Redesigning a minibinder for ParA

The target was bacterial ParA, with this sequence: MAQKVYAVVSQKGGVGKTSTSYSLAVSFALEGKSVLLADFDSEQKSAVEIYESRATPIENLTVKFFKSVEDMAIFSRPYKIIVADGAPHASATTLALAGVADRIIIPTGTPMVDLRPAARLALELIDSGIERKRVRLALYKTLTPAETLSAHEALSEQDLKVAGSLKSSAAYASALDAGKALQEVSHPSLKDAAALYIERLKA

The starting minibinder was: DDDEGLTPEERRERRRRYLEEHNTPENRRELLRAFAAARREQDANGPPPDALIRLIAAGQTVLDQIFARLRRAQ

A model of the two together, with the target as the first chain:
């Protein structure tokens, strides 16, 4: 009945924002929910482009670019799930999306050059009054278990929740090039890993 | 229309300055606190009709105040 808003935001490009938002939206749509994937990337419109390359559209998924969060909110009225793919830089739009979302997902790579900005954004939201339980980090394109553990430890020192992690694979990039979500790869173990990654972000 | 007569480069520069001044740590905190307060009120009272639109409106009001202060200072 009530709408649920997921905001996928980051301060740094290349950390899995669009890949995660697209796959999350596809997952909800394939469960039969009415889904709006709102693309706020004015320069590239990456989520729109991924969906346009998809061979078979998903009937209950709408993917659309918006310049303003107000226009998105009005358009969103008939949708149960809203996934917002935030702008690639800290902006008024990014802050608005983080502020209104039921879940805020901050994807990041495992190197400190990725982790530090992601943690800084998460802590800024929490210190400004956003409930900690709404803020989730996600580790994207992990390479080794040691790097993944080190990233978990660094974020745990700040009491930040890591909801999921997904290892690096060329198969995920190839799927996205064809308009497929991460969990729609053909290789069974990669499919299962991506599905688990996305399911953990829904909680 | 404030953009009338501006070159594409002038429009990009105006947007950059606007976004830069809008995103100061103090203004970011003010904006986020407005959203958080509006959200807490909805959680305490249950979601009203058009809950998302109302949350956005609360933040937009503060955002407009921030921009008005920045424009007056320039």
């Amino acid at each position: 009945m009530a709408q649920k808003v997921y905001a996928v935001v980051s301060q740094k490009g290349g950390v899995g924002k669009t890949s995660t938002s697209y796959s999350l939206a596809v997952s909800f749509a394939l469960e039969g929910k009415s889904v709006l994937l709102a693309d706020f990337d004015s320069e590239q419109k990456s989520a729109v482009e991924i969906y346009e390359s998809r061979a078979t559209p998903i009937e209950n998924l709408t993917v659309k670019f918006f310049k303003s969060v107000e226009d998105m909110a009005i358009f969103s009225r008939p949708y149960k799930i809203i996934v917002a793919d935030g702008a690639p830089h800290a902006s008024a739009t990014t802050l608005a999306l983080a502020g209104v979302a039921d879940r805020i997902i901050i994807p990041t790579g495992t190197p400190m050059v990725d982790l530090r900005p992601a943690a800084r954004l998460a802590l800024e939201l929490i210190d400004s009054g956003i409930e900690r339980k709404r803020v989730r980090l996600a580790l994207y394109k992990t390479l080794t278990p040691a790097e993944t553990l080190s990233a978990h430890e660094a974020l745990s020192e700040q009491d930040l929740k890591v909801a999921g992690s997904l290892k690096s694979s060329a198969a995920y990039a190839s799927a996205l090039d064809a308009g497929k979500a991460l969990q729609e790869v053909s290789h069974p173990s990669l499919k299962d890993a991506a599905a688990l990654y996305i399911e953990r972000l829904k909680a | 229309d404030d953009d009338e007569g501006l070159t594409p480069e002038e429009r990009r520069e105006r947007r950059r300055r606007y976004l830069e001044e809008h995103n100061t740590p103090e203004n970011r905190r003010e904006l986020l606190r407005a959203f958080a307060a509006a959200r807490r009120e909805q959680d305490a009272n249950g979601p009203p009709p058009d809950a998302l639109i109302r949350l956005i409106a609360a933040g937009q009001t503060v955002l407009d105040q921030i921009f008005a202060r920045l424009r007056r200072a320039q």

No measurements lie behind what follows; every structure and outcome is a computed prediction.

The first step was Arg12Tyr/Gln60Asn, in the binder's first and third helices, where neither old residue had a lasting contact with ParA. Predicted affinity increased over the starting design, and both changes were kept. Tyr12 lay against the target's Lys67 and Ser68 and hydrogen-bonded to Thr93 and the Lys67 backbone. ParA's Glu70 gained a hydrogen bond from Asn60 and a salt bridge from the binder's Arg15. Engaging idle positions probably helped, though neither change can be credited alone.

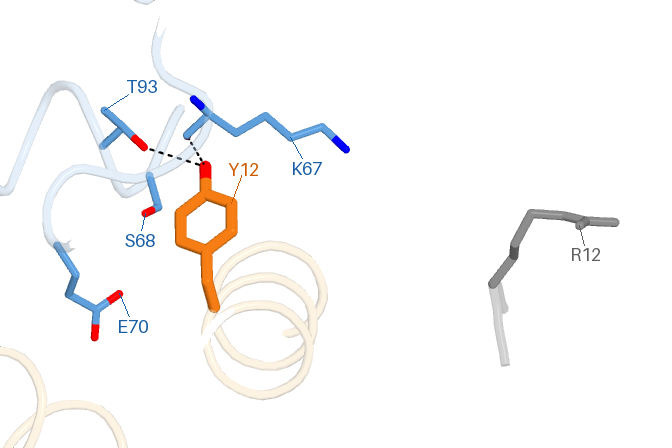
Arg12Tyr beside ParA's Lys67, Ser68, Glu70 and Thr93, with the old side chain overlaid in gray, the new one orange and the target's residues blue. Only one of the repeated predictions is pictured each time, with dashes for its possible hydrogen bonds; the text counts only contacts that most of the models share.

Next came Arg33Leu/Asp50Asn. Arg33, in the second helix, rested on ParA's Ser128, while the loop residue Asp50 formed a salt bridge with ParA's Arg77. This pair greatly weakened the predicted interaction and was dropped. Leu33 still met Ser128, but neutral Asn50 only grazed Arg77. Removing either charge may have mattered, but the contacts did not settle the cause.

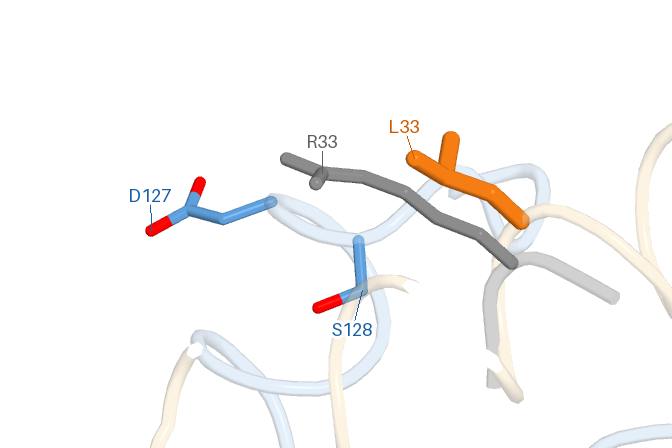
Arg33Leu beside the target's Asp127 and Ser128.

Tyr12Arg/Leu19Tyr altered the first helix, where Tyr12 touched ParA's Lys67, Ser68 and Thr93, and Leu19 sat against its Ala92. Against the best design so far, the variant lost heavily on predicted binding and was discarded. It could not be placed reliably on the target, leaving no contacts to explain the loss.

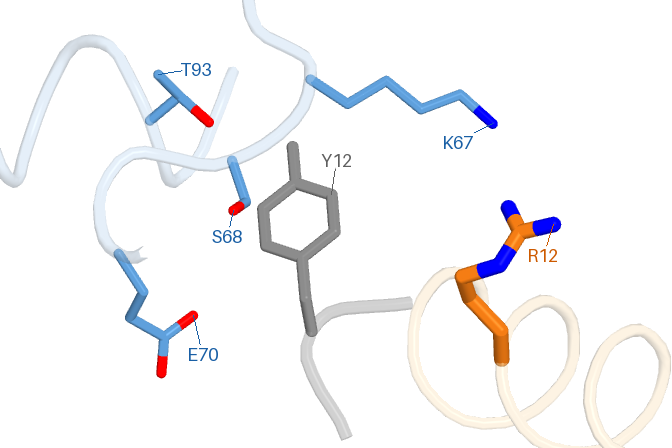
Tyr12Arg, overlaid on the earlier pose, near ParA's Lys67, Ser68, Glu70 and Thr93.

Asn23Tyr/Asp50Asn changed two loop residues. Asn23 had no stable partner at this stage, and Asp50 paired with ParA's Arg77. The computed verdict on binding was much worse, and neither change stayed. Tyr23 reached the target's Leu95, but the Arg77 bridge disappeared. The binder's Tyr12 also let go of ParA's Lys67 and Thr93, as did Arg15 of Glu70. These scattered losses may have outweighed the added packing.

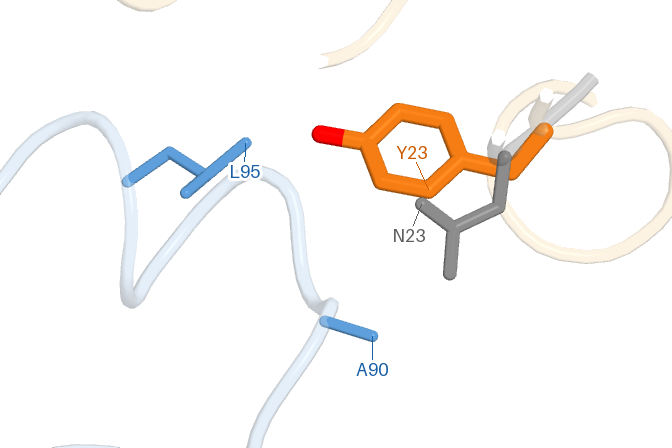
Asn23Tyr with the target's Ala90 and Leu95.

Asn23Met/Phe35Tyr combined the same loop position with a second-helix ring that lay over ParA's Ala96, Gly99 and Val100. Modelled affinity rose, making this the best design so far. Tyr35 covered the same patch, whose small side chains leave room for a flat ring, and Met23 just brushed the target's Leu95. The binder's Arg15 and Leu19 lost their partners, so the contacts offered no clear reason for the gain.

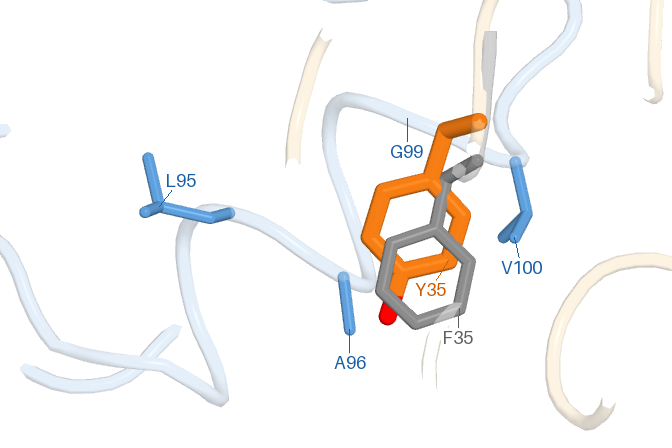
Phe35Tyr with ParA's Leu95, Ala96, Gly99 and Val100.

In Arg16Ile/Leu32Ile, the first-helix Arg16 had no regular contact, while the second-helix Leu32 nestled among ParA's Leu95, Glu124, Leu125 and Ser128. The pair left the predicted interaction about where it was and was not adopted. Ile16 stayed unengaged, and Ile32 kept the same neighbors while adding the target's Ile130. This site seemed to accept either branched hydrophobic side chain.

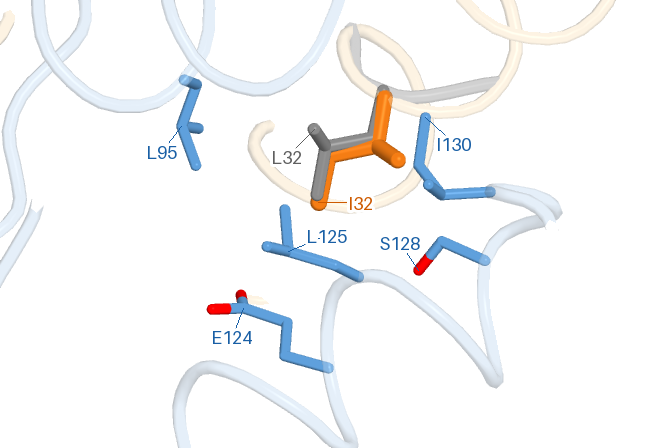
Leu32Ile among the target's Leu95, Glu124, Leu125, Ser128 and Ile130.

Arg39Glu/Leu63Tyr followed. From the second helix, Arg39 hydrogen-bonded to the backbone of ParA's Val100 and Ala101, formed a salt bridge with Asp102 and lay against the like-charged Arg134. Leu63, in the third helix, touched ParA's Ala92. The variant was predicted to lose badly to the best design so far and was rejected. No trustworthy arrangement of the complex emerged. Glutamate cannot donate arginine's hydrogen bonds and would tend to repel Asp102, a plausible cause, although the bulkier Tyr63 may have contributed.

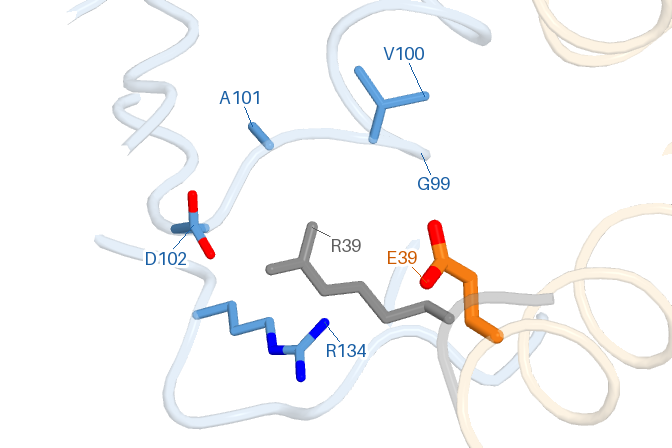
Arg39Glu, overlaid on the earlier pose, with ParA's Val100, Ala101, Asp102 and Arg134.

Arg28Glu/Leu52Phe involved the second and third helices. Arg28 bridged to ParA's Glu124, hydrogen-bonded to its Ala90 backbone and leaned on Leu95. Leu52 sat among the target's Val5, Met72, Ala73 and Val100. Computed binding worsened, and the pair was set aside. Phe52 retained its hydrophobic neighbors, whereas Glu28 kept only Leu95. Reversing the charge near Glu124 seemed the likelier problem, though it was not tested alone.

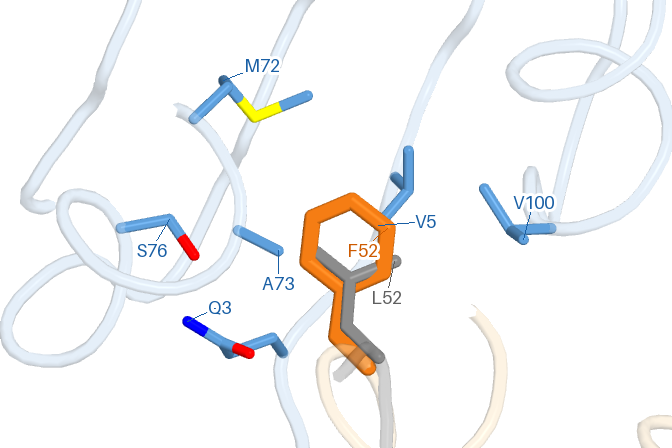
Leu52Phe among the target's Val5, Met72, Ala73 and Val100.

Arg39Gln/Leu52Arg replaced both the arginine paired with ParA's Asp102 and the leucine in that hydrophobic cluster. Predicted affinity fell sharply, so the best design so far stood. Gln39 touched only the target's Arg134. Arg52 took over the Asp102 bridge and hydrogen-bonded to ParA's Gln3 and Val100, but left Met72 and Ala73. The binder's Tyr35 also slipped off Gly99 and Val100, and Asn60 lost its hydrogen bond. The new polar contacts apparently could not make up for the disrupted interface.

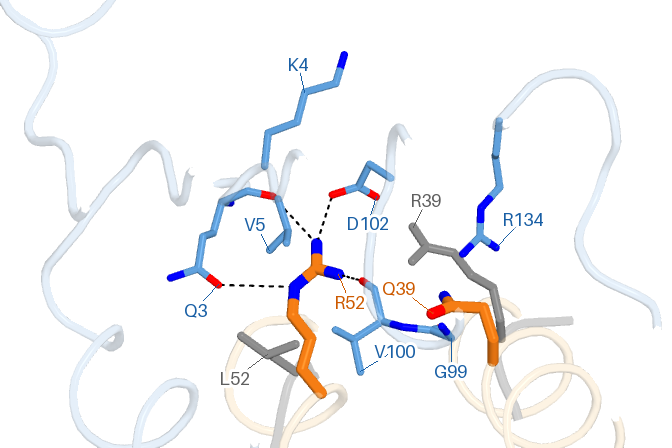
Arg39Gln/Leu52Arg with ParA's Gln3, Val5, Val100, Asp102 and Arg134.

Tyr35His/Arg39Tyr changed two residues a helical turn apart, which together contacted ParA's Ala96, the stretch from Gly99 to Asp102, and Arg134. The modelled interaction became far weaker, and both changes were dropped. The binder shifted, and the smaller His35 no longer reached the target's Val100. Tyr39 hydrogen-bonded to Asp102 but made neither the salt bridge nor the backbone bonds. Like glutamate and glutamine, it probably could not do arginine's whole job.

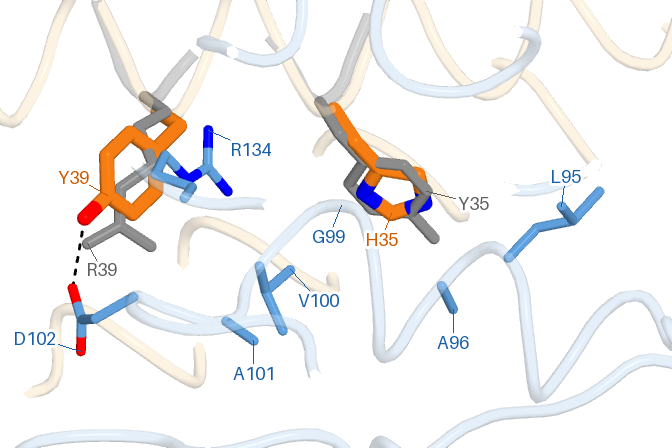
Tyr35His/Arg39Tyr with the target's Ala96, Gly99, Val100, Asp102 and Arg134.

Pro47Arg/Asp50Ser lay in the loop before the third helix, where Pro47 had no persistent contact and Asp50 held ParA's Arg77. On predicted binding it trailed the best design so far by a wide margin and was not kept. Its position on ParA was too uncertain to read contacts from. Replacing a rigid proline may have loosened the loop just as its charge pairing was removed.

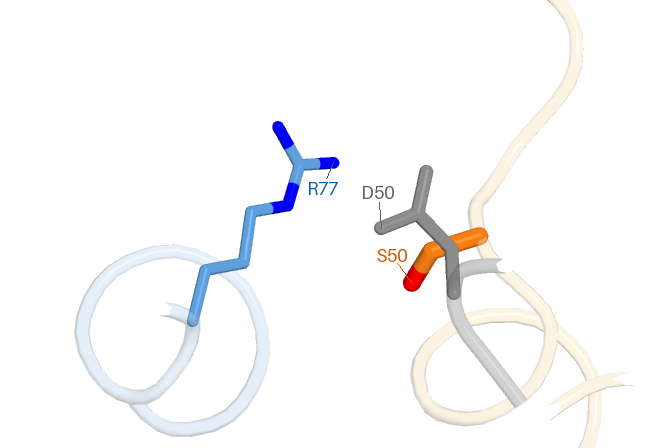
Asp50Ser beside ParA's Arg77.

Tyr12Phe/Asp50Asn removed the hydroxyl of Tyr12, which by now touched ParA's Ser68 and hydrogen-bonded to Glu70, along with the charge facing ParA's Arg77. Computed binding held roughly steady, and the variant was not carried forward. Phe12 rested on the target's Lys67 and Ser68, while Asn50 again hardly reached Arg77. Neither hydroxyl nor salt bridge seemed essential here, so the earlier losses could not safely be blamed on Asp50Asn alone.

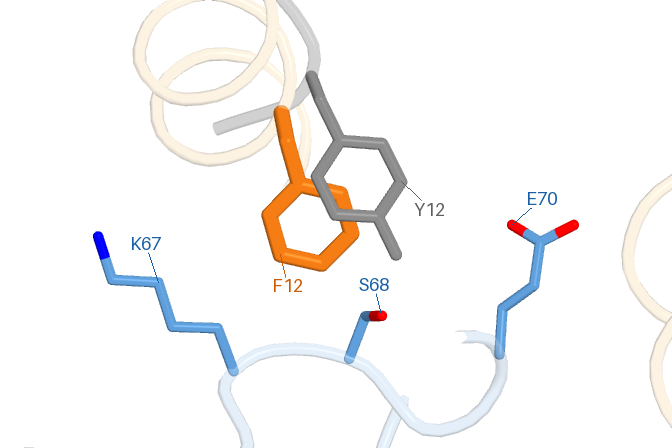
Tyr12Phe with the target's Lys67, Ser68 and Glu70.

Leu32Ala/Ala36Leu moved bulk along the second helix. Leu32 contacted ParA's Leu95, Glu124, Leu125 and Ser128, and Ala36 faced its Gly129. Expected affinity decreased, and the pair was discarded. Ala32 reached only Ser128, while Leu36 found nothing beyond Gly129. The lost hydrophobic packing probably cost more than was gained elsewhere, including a salt bridge from the binder's Arg29 to ParA's Asp127.

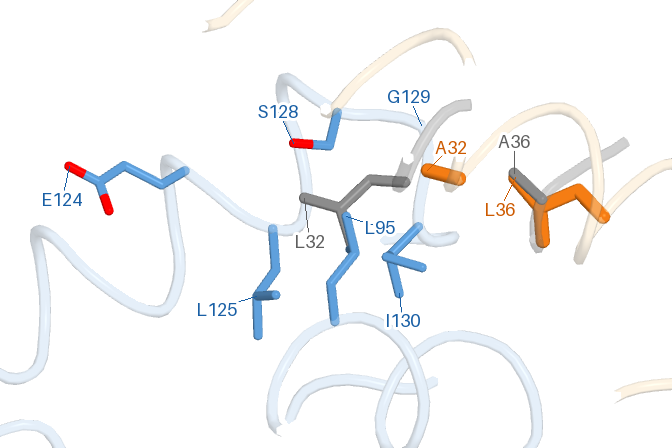
Leu32Ala/Ala36Leu with ParA's Leu95, Glu124, Leu125, Ser128 and Gly129.

Ile56Val/Leu63Met altered the third helix, where Ile56 lay against ParA's Val69 and Glu70, and Leu63 against its Ala92. The pair strengthened the predicted interaction and was kept. Val56 held the same partners, and Met63 only skimmed Ala92. The binder's Ile53 gained contact with ParA's Arg77, while Leu52 lost the target's Met72. The helix may have settled more comfortably, but the contacts did not clearly explain the improvement.

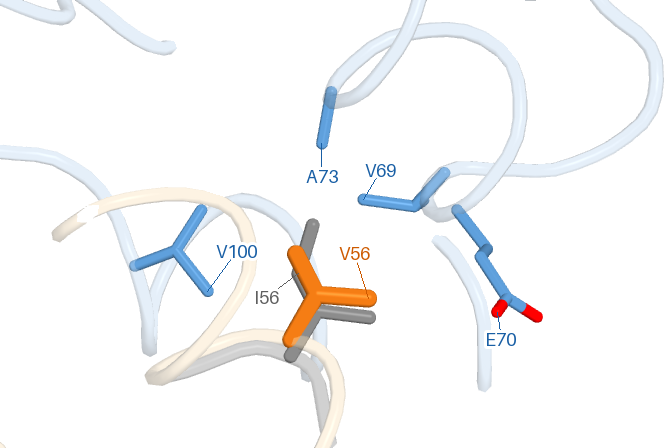
Ile56Val with the target's Val69, Glu70, Ala73 and Val100.

Tyr12Arg/Ala38Arg replaced the ring resting on ParA's Ser68 and a second-helix alanine with no consistent contact. Against the best design so far, it lost by a long way on predicted binding and was rejected. No dependable placement was found. Both returns to Arg12 fared poorly, suggesting that the ring was useful, though each came with another change.

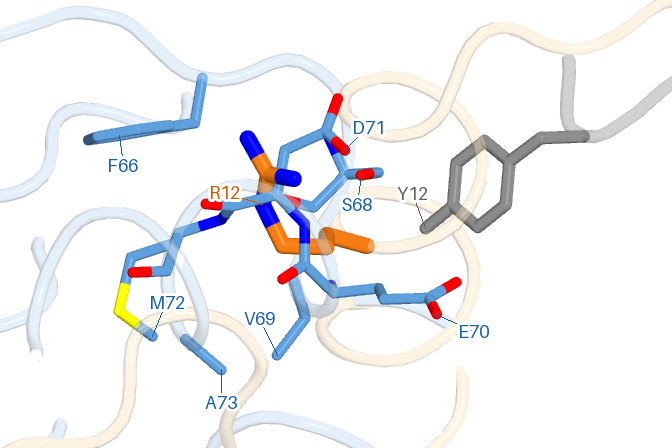
Tyr12Arg, overlaid on the earlier pose, near ParA's Ser68, Val69, Glu70 and Asp71.

The best design overall carried Arg12Tyr/Asn23Met/Phe35Tyr/Ile56Val/Gln60Asn/Leu63Met. It was predicted to bind far better than the start, with a confidently modelled interface.

Its sequence was: DDDEGLTPEERYERRRRYLEEHMTPENRRELLRAYAAARREQDANGPPPDALIRLVAAGNTVMDQIFARLRRAQ

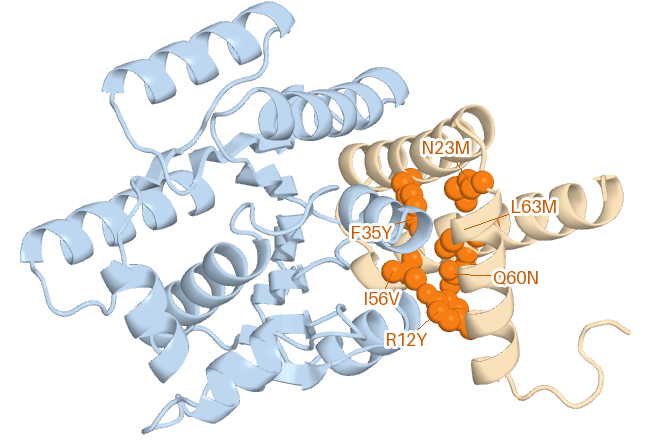
The whole final complex, with ParA pale blue, the binder pale orange and the side chains that differ from the start as orange spheres.

For ParA, the predictions favored a hydrophobic center: leucine or isoleucine at binder position 32 against the target's Leu95 and Leu125, tyrosine or phenylalanine at 35 over Ala96, Gly99 and Val100, and a nonpolar residue at 52 beside Val5 and Ala73. The binder's Leu31, Ile53, Leu55 and Val56 completed that surface. Around it, they favored Arg39 for ParA's Asp102 and nearby backbone, Arg28 for its Glu124, an aromatic ring at 12 near its Ser68, and Asn60 for its Glu70. Asp50 opposite ParA's Arg77 was the safer choice, though not always needed.

Because changes came in pairs, these preferences remain inferences. The predictions argued against replacing Arg39, reversing the charge at 28, shrinking 32 to alanine or 35 to histidine, and putting arginine at 12 or 52.